# A minibinder against a Streptomyces MarR family regulator

The target is a MarR family transcriptional regulator from Streptomyces. Its site consists of a long helix mixing charged and nonpolar side chains, the end of another helix, and nearby loops.

Target sequence: MAPSDDFTVNPALLAHQVDRLGQLLSSATAAAAARVGLTRAEADILRALLRAQDQRLRPTSLAATCGLSSGGTSNIIQRLARSGFVNREANTRDGRSNWVHLTPEGAELTRLVAETVTECHARLLARLPCGTAAHLLQALNTTLAHIDEAGEPTTAGRGN

The starting binder has 63 residues and three helices: MSEEEEREELRRAFREAYRAVKRRGLSSLRDIAREMVRRYGRRLRSFSPRNRDALEFLESLLR

Co-folded model of the target and the binder:
């Protein structure tokens, strides 16, 4: 592995390109969600619940995971509950926010959404030259592993 | 009818189809899609363009 020449990565260009890719993937996610009657944000909340332990999360954790405001999160939870896809569980023992969890119908809808999103993203990535997606994933994994640990206090201090 | 109302109608249709399929001891997504197309296919064809793709997607699950 030879050292690189004088190449210096322009941080602003790198950030812009990552944002552009993220926007393209987000648009594909939104299109997939629409096929089952959901907005992107609704689909994101359902998918976060499906991946969570016991398929439940507090509204604050949902807002953080999905990059949403607390008010937007509450509105989405209310709409999903009215549709029968989540339940809000009162937690009066400690007086804190209620838990939100998937109903059986919500879990089935979310599985359908996940399959649709995967298909849409796979079609987008299939346009790449051979090997490109694998190299990109490797680079992203390395990047996120170093940036997430350096920039955020971890609840599980692995390696440091 | 607004696009948001159509999305809510689609979500309600899924819930009703799921429960009907579940009462018969079935629960596959294919069974739910079949029930949605049977009950709501004509209605879904009348949706706005942004929401009409739902019918095409449901039918693709039945192939």
């Amino acid at each position: 592995m030879a050292p690189s020449d004088d190449f210096t990565v322009n941080p602003a260009l790198l950030a812009h390109q990552v944002d552009r890719l993220g926007q393209l993937l987000s648009s594909a996610t939104a299109a997939a969600a629409a096929r089952v009657g959901l907005t992107r944000a609704e689909a994101d909340i359902l998918r976060a619940l499906l991946r969570a332990q016991d398929q439940r999360l507090r509204p604050t954790s949902l807002a953080a995971t999905c990059g949403l405001s607390s008010g937007g999160t509450s509105n989405i939870i209310q709409r999903l509950a009215r549709s029968g896809f989540v339940n809000r569980e009162a937690n009066t023992r400690d007086g804190r926010s209620n838990w939100v969890h998937l109903t059986p119908e919500g879990a089935e809808l979310t599985r359908l959404v996940a399959e649709t999103v995967t298909e849409c993203h796979a079609r987008l990535l299939a346009r790449l030259p051979c090997g490109t997606a694998a190299h990109l994933l490797q680079a992203l994994n390395t990047t996120l592993a170093h940036i997430d640990e350096a920039g955020e206090p971890t609840t599980a201090g692995r390696g440091n | 009818m607004s696009e948001e109302e159509e999305r809510e109608e689609l979500r309600r249709a899924f819930r009703e189809a799921y429960r009907a399929v579940k009462r018969r001891g079935l629960s596959s997504l294919r069974d739910i899609a079949r029930e949605m197309v049977r009950r709501y296919g004509r209605r879904l064809r009348s949706f706005s363009p942004r929401n009409r793709d739902a019918l095409e997607f449901l039918e693709s699950l039945l192939r």

Binder helix 1 runs from the target's Val36 and Gly37, past Phe85, to Glu105. Helix 2 meets the long target helix around Leu112, and helix 3 reaches from there to Arg35. All structures and outcomes here are computed, so effects on binding are predictions, not measurements. Each candidate carries one mutation and is compared with the working design, the best so far.

## Helix 1 and the loop that follows

The first candidate, with valine in place of Arg11, is disfavored by the calculation. This helix 1 arginine forms a salt bridge with the target's Glu42, hydrogen bonds to Ser83 and the Gly37 backbone, and lies against Leu38 and Phe85. The valine variant cannot be placed reliably, plausibly because a short hydrocarbon supplies none of those polar links.

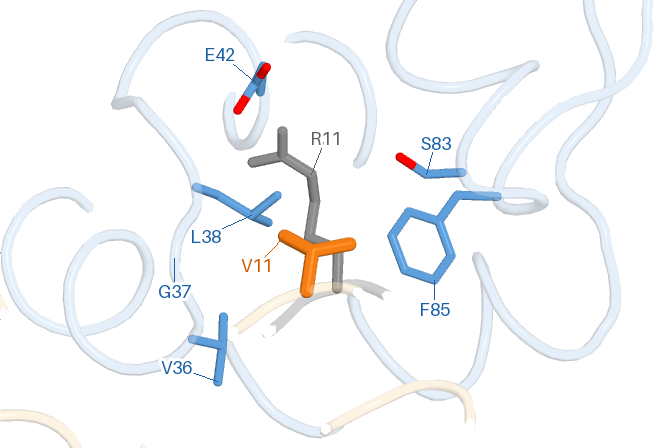
Valine in place of Arg11 near target Gly37, Glu42 and Phe85, with the old side chain gray, the new one orange and target residues blue. Each close-up shows one of several predicted models, with close polar atoms joined by dashes; some don't hold up in repeat predictions, and the text doesn't count them.

Glutamine in place of Arg7, one turn earlier, is also disfavored. Both side chains rest on the target's Gly37, although the binder's Leu29 loses touch with target Arg111. Arginine's length or charge may help, but the local contacts do not explain the difference.

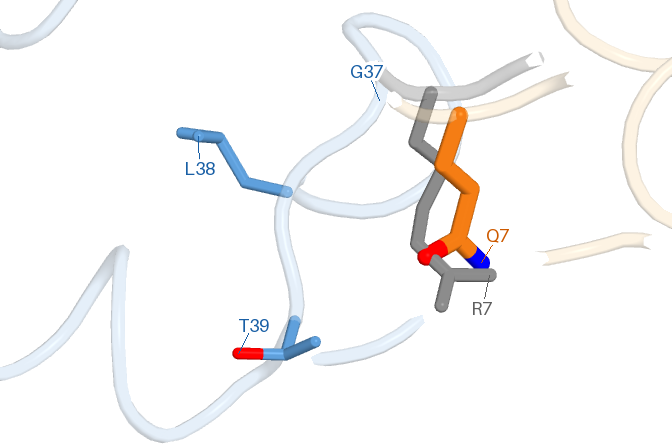
Glutamine in place of Arg7, with target Gly37, Leu38 and Thr39.

With tyrosine in place of Arg19, farther along helix 1, the calculation disfavors the candidate. A salt bridge to the target's Glu105 gives way to a hydrogen bond and packing against the same residue. A neutral ring seems an incomplete substitute for a positive charge beside this carboxylate.

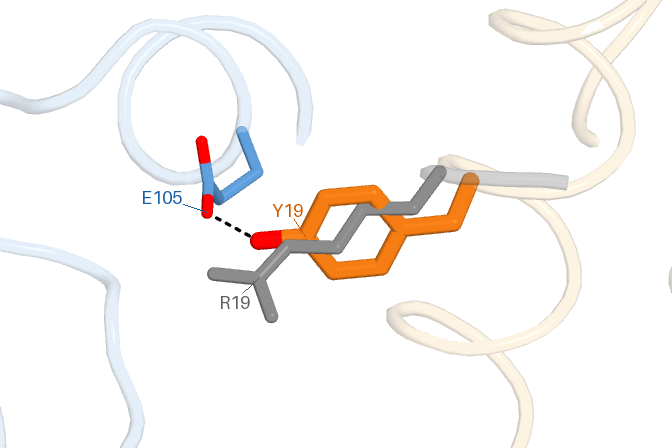
Tyrosine in place of Arg19, with target Glu105.

Serine in place of Phe14 is strongly disfavored. The phenyl ring, midway along helix 1, covers the target's Phe85, Glu108 and Leu109, whereas the serine variant has no dependable binding arrangement. A small hydroxyl side chain would probably leave this largely nonpolar patch uncovered.

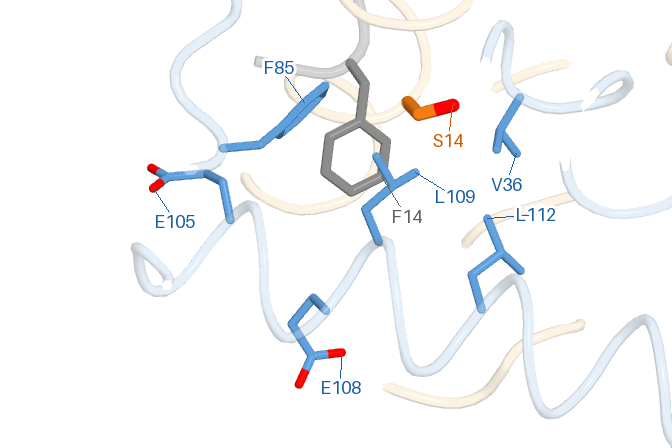
Serine in place of Phe14, with target Phe85, Glu108, Leu109 and Leu112.

Methionine in place of Leu10 is disfavored as well. Leucine sits against the target's Val36 and Gly37, and with methionine the binder's position becomes uncertain. Both are hydrophobic, so leucine's compact, branched shape may be what counts.

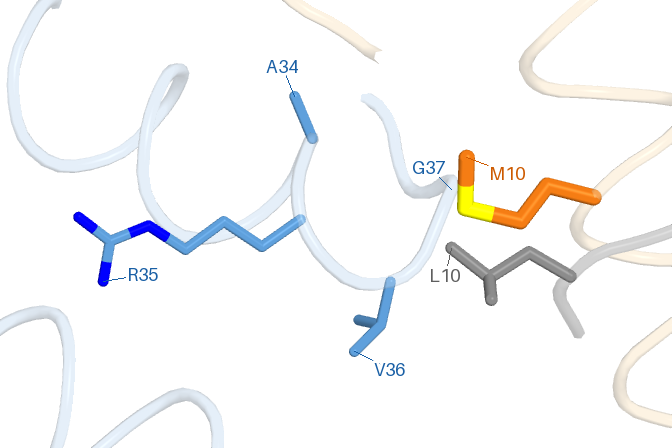
Methionine in place of Leu10, with target Val36 and Gly37.

The calculation disfavors histidine in place of Ser27, in the loop before helix 2. Serine only grazes the target's Glu108, yet the histidine variant yields no trustworthy complex. So marginal a contact offers little explanation.

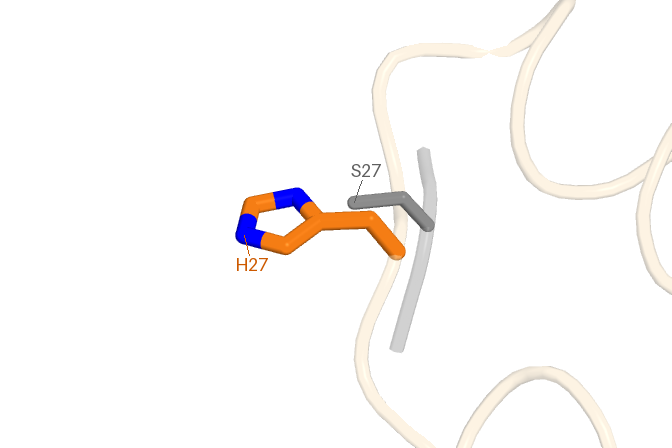
Histidine in place of Ser27, with no target residue close enough to be drawn.

Serine in place of Arg15, back on helix 1, is favored by the calculation. Arginine hydrogen bonds to the target's Ser83 backbone and touches Gly84, while serine bonds to Glu105 instead. The binder's Arg7 gains contact with target Leu38 and Thr39, as Arg11, Tyr18 and Leu29 let go of target Leu38, Pro104 and Glu108, respectively. The small side chain may let the helix settle differently. This candidate becomes the working design.

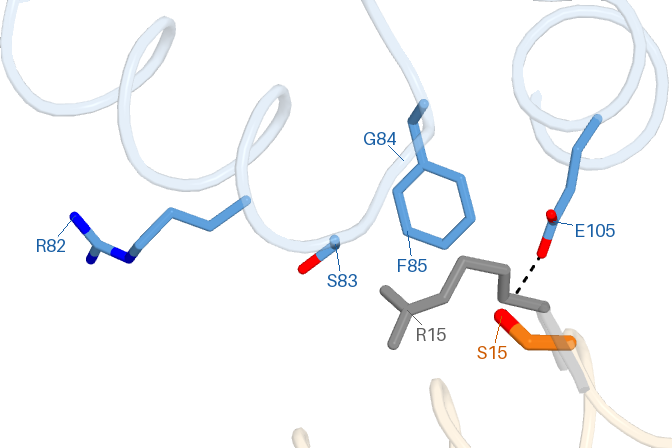
Serine in place of Arg15, with target Ser83, Gly84 and Glu105.

## Where helices 1 and 3 meet the target

Histidine in place of Arg50, on helix 3, is disfavored. Arginine scarcely reaches the target's Ala34, whereas histidine presses against it and hydrogen bonds to its backbone. Meanwhile the binder's Phe57 loses target Glu115, so the local gain may come at a cost farther along the helix.

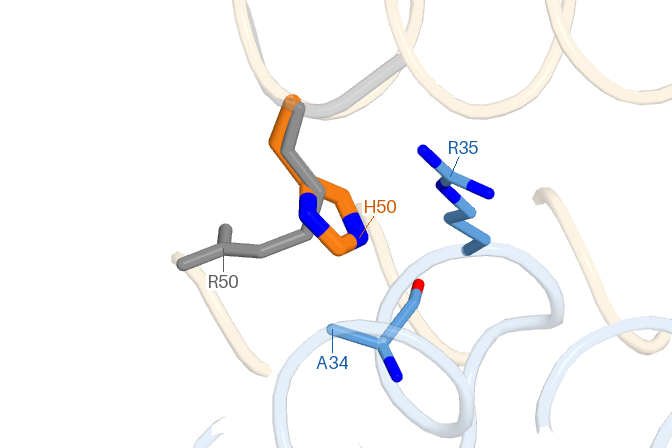
Histidine in place of Arg50, with target Ala34 and Arg35.

The candidate with phenylalanine in place of Leu10 is heavily disfavored. Leucine's fit against the target's Val36 and Gly37 is lost to an uncertain placement. A rigid ring may be too bulky so near the target backbone, in keeping with the shape preference that methionine suggests.

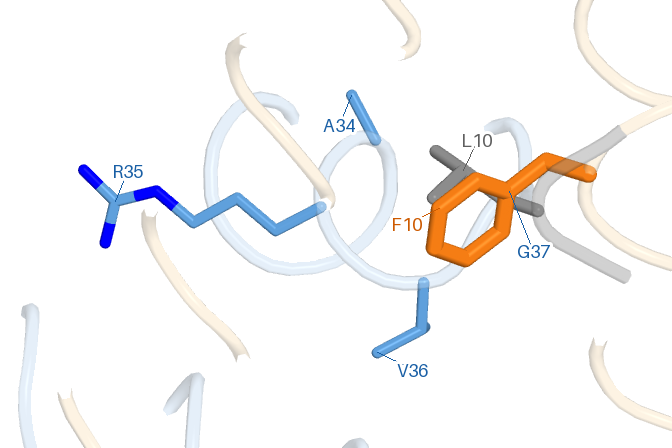
Phenylalanine in place of Leu10, with target Arg35, Val36 and Gly37.

Methionine in place of Arg11 is disfavored by a wide margin. In the current working design, arginine bonds to the target's Gly37 backbone and lies against Gly37 and Phe85, while the methionine variant has no reliable orientation. Methionine offers much of the reach that valine lacks, which points to the charged, hydrogen-donating tip as the missing feature in both.

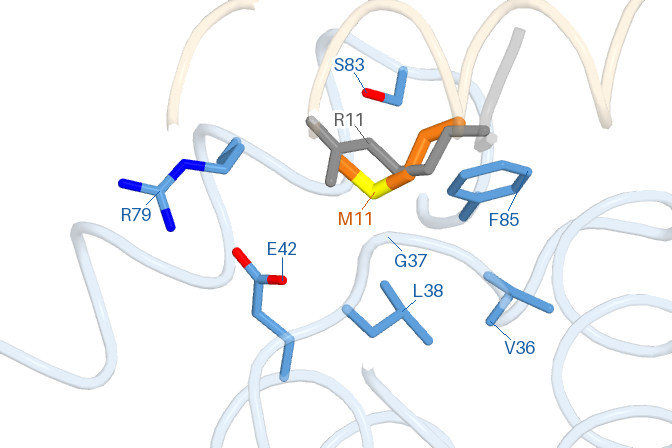
Methionine in place of Arg11, with target Gly37, Glu42 and Phe85.

The calculation strongly disfavors glutamate in place of Leu61, near the end of helix 3. Leucine now leans on the target's Glu115, but glutamate keeps no consistent contact. The binder's Phe57 also leaves Glu115, and Arg7 leaves target Leu38 and Thr39. Repulsion between the two carboxylates is a likely cause.

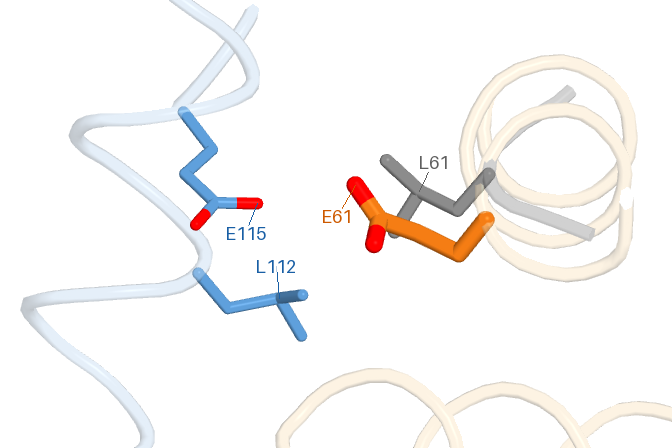
Glutamate in place of Leu61, with target Leu112 and Glu115.

Leucine in place of Phe14 is sharply disfavored. The ring at this stage spans the target's Phe85, Glu108, Leu109 and Leu112, and with leucine no convincing complex emerges. Together with the serine result, this suggests that the patch needs a broad aromatic face as well as hydrophobicity.

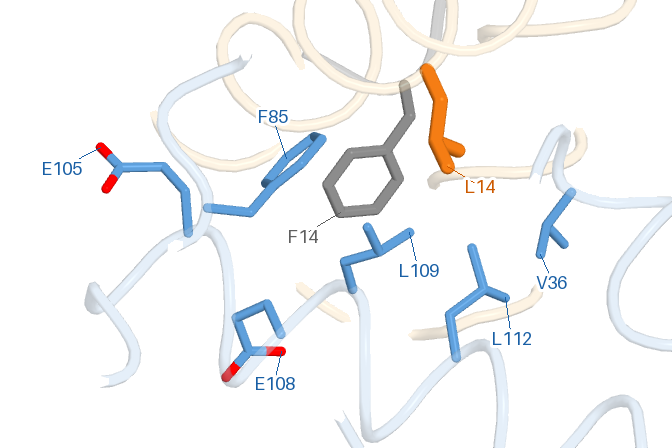
Leucine in place of Phe14, with target Phe85, Glu108, Leu109 and Leu112.

With threonine in place of Ser15, the candidate is strongly disfavored. Serine hydrogen bonds to the target's Glu105, and although threonine retains a hydroxyl, the binder cannot be positioned with confidence. Its branch next to the backbone may crowd the interface or strain the helix, in a way that the longer but flexible arginine does not.

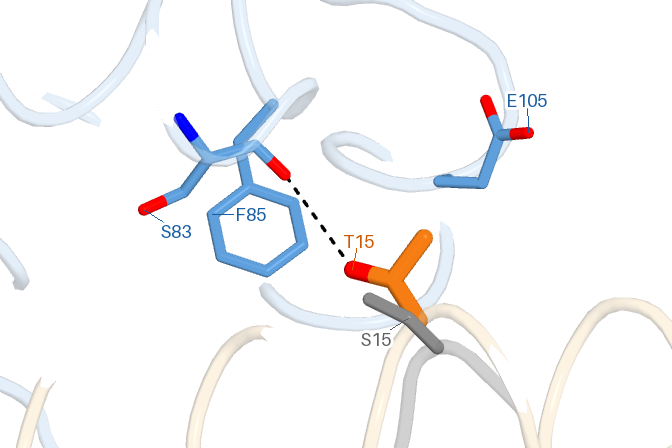
Threonine in place of Ser15, with target Ser83, Phe85 and Glu105.

Asparagine in place of Leu10 is likewise heavily disfavored. It is close to leucine in size but brings a polar amide to the target's Val36 and Gly37, and the modelled complex is unreliable. The three replacements together suggest that this position needs both leucine's shape and its nonpolar surface.

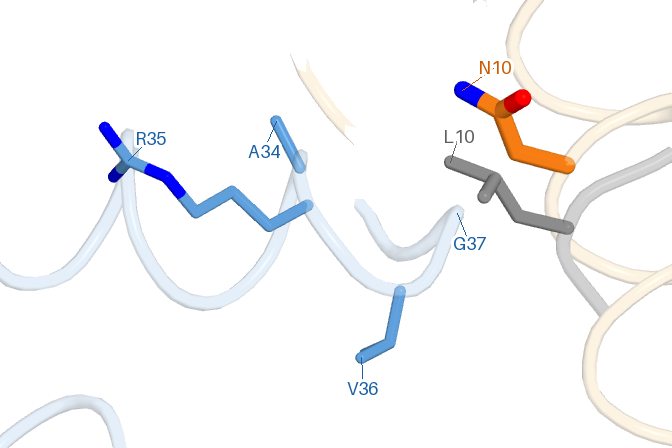
Asparagine in place of Leu10, with target Val36 and Gly37.

## Helix 2 and the flanking aromatic residues

Phenylalanine in place of Leu29, on helix 2, is favored by the calculation. Leucine touches the target's Arg111 and Leu112; phenylalanine keeps both, adds Glu108 and Glu115, and has a backbone hydrogen bond with Glu108. The larger ring probably covers more of the hydrocarbon stems of these charged residues.

The neighbors shift too. The binder's Arg30 gains a salt bridge to target Glu115, and Phe57 trades target Leu112 for Glu119 and Cys120, while Tyr18 and Asp53 lose their packing against target Glu108 and Arg35, respectively. Phe29 joins Ser15 in the working design.

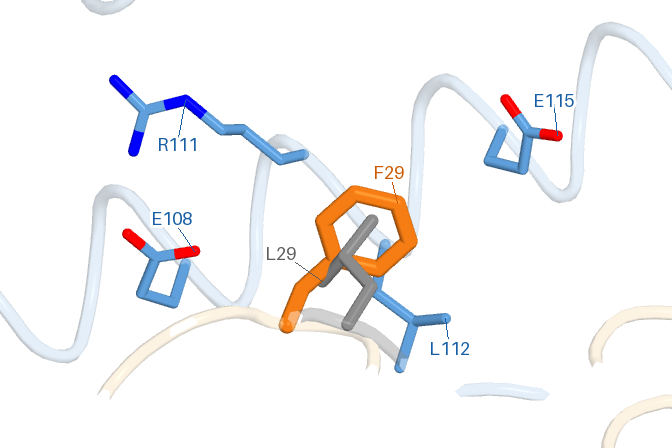
Phenylalanine in place of Leu29, with target Glu108, Arg111, Leu112 and Glu115.

Tryptophan in place of Tyr18, on helix 1, is strongly disfavored. Tyrosine rests against the target's Glu105, whereas the tryptophan variant finds no well-defined placement. The wider indole may not fit at the start of the long target helix.

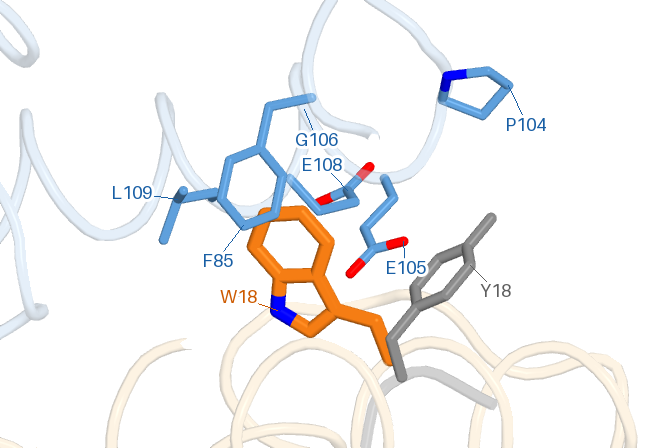
Tryptophan in place of Tyr18, laid onto the earlier design's pose, with target Pro104, Glu105 and Glu108.

The calculation favors histidine in place of Phe47, at the far end of helix 2. Neither residue makes a lasting contact with the target, so the interface does not account for the gain. An effect on the binder's own conformation is possible. His47 is carried forward.

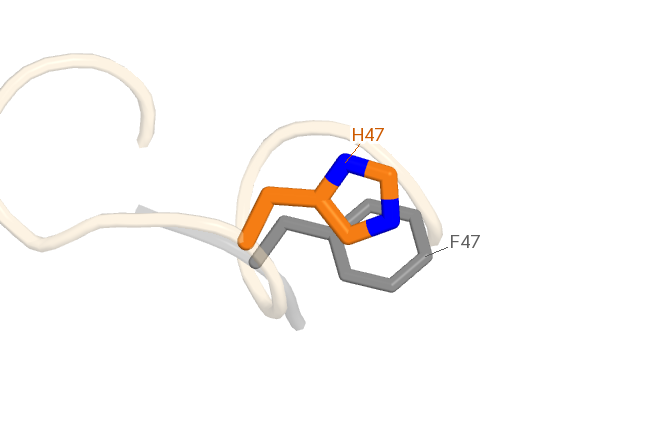
Histidine in place of Phe47, with no target residue close enough to be drawn.

Valine in place of Phe57, on helix 3, is disfavored by a large margin. The ring bridges the target's Arg35, Thr116, Glu119, Cys120 and Arg123, while valine reaches only Arg35. The binder also loses the Asp53 salt bridge to target Arg35, the Ser60 hydrogen bond to target Arg123, and Leu10's contact with target Val36. Phe14 regains target Phe85, but that apparently cannot offset losing a ring that braces two target helices.

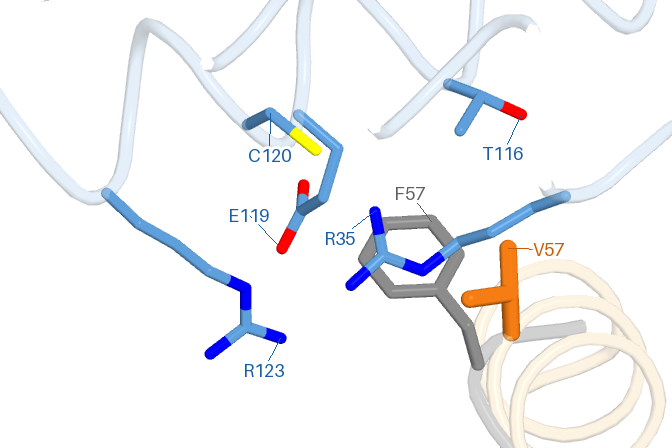
Valine in place of Phe57, with target Arg35, Thr116, Glu119, Cys120 and Arg123.

## The assembled interface

The best design overall combines Ser15, Phe29 and His47. The calculation strongly favors it over the starting binder, and its interface is predicted with confidence.

Final sequence: MSEEEEREELRRAFSEAYRAVKRRGLSSFRDIAREMVRRYGRRLRSHSPRNRDALEFLESLLR

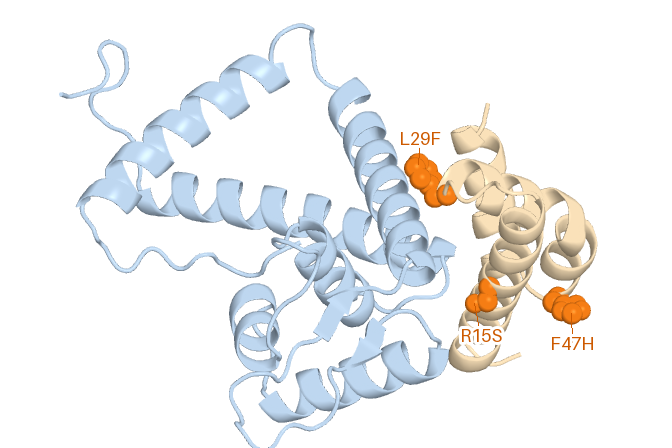
The final complex, with the target pale blue, the binder pale orange and the side chains that differ from the start as orange spheres.

## What this target wants from a binder

The predictions favor phenylalanine at binder positions 14, 29 and 57, spread along the target helix from Glu105 to Arg123. Although this surface is rich in charge, it offers the rings Leu109, Leu112 and the stems of long side chains. Smaller residues do worse at all three positions, but bulk is not always welcome: tyrosine is preferred to tryptophan at binder position 18.

Around the target's Val36 and Gly37, the predictions favor leucine at binder position 10, arginine at 7, and arginine at 11 to donate a hydrogen bond to the backbone. Near target Glu105, they favor a small, unbranched serine at 15 and, as tested in the starting binder, arginine at 19. Binder Arg30, Asp53 and Ser60 add polar links to target Glu115, Arg35 and Arg123, respectively, though none is tested by mutation. His47 is favored without a direct interface role.

The changes to avoid are shrinking the phenyl rings, altering the shape or polarity of binder Leu10, stripping Arg11 of its polar tip, branching position 15, and putting an acid at position 61, where leucine faces the target's Glu115 and Glu119.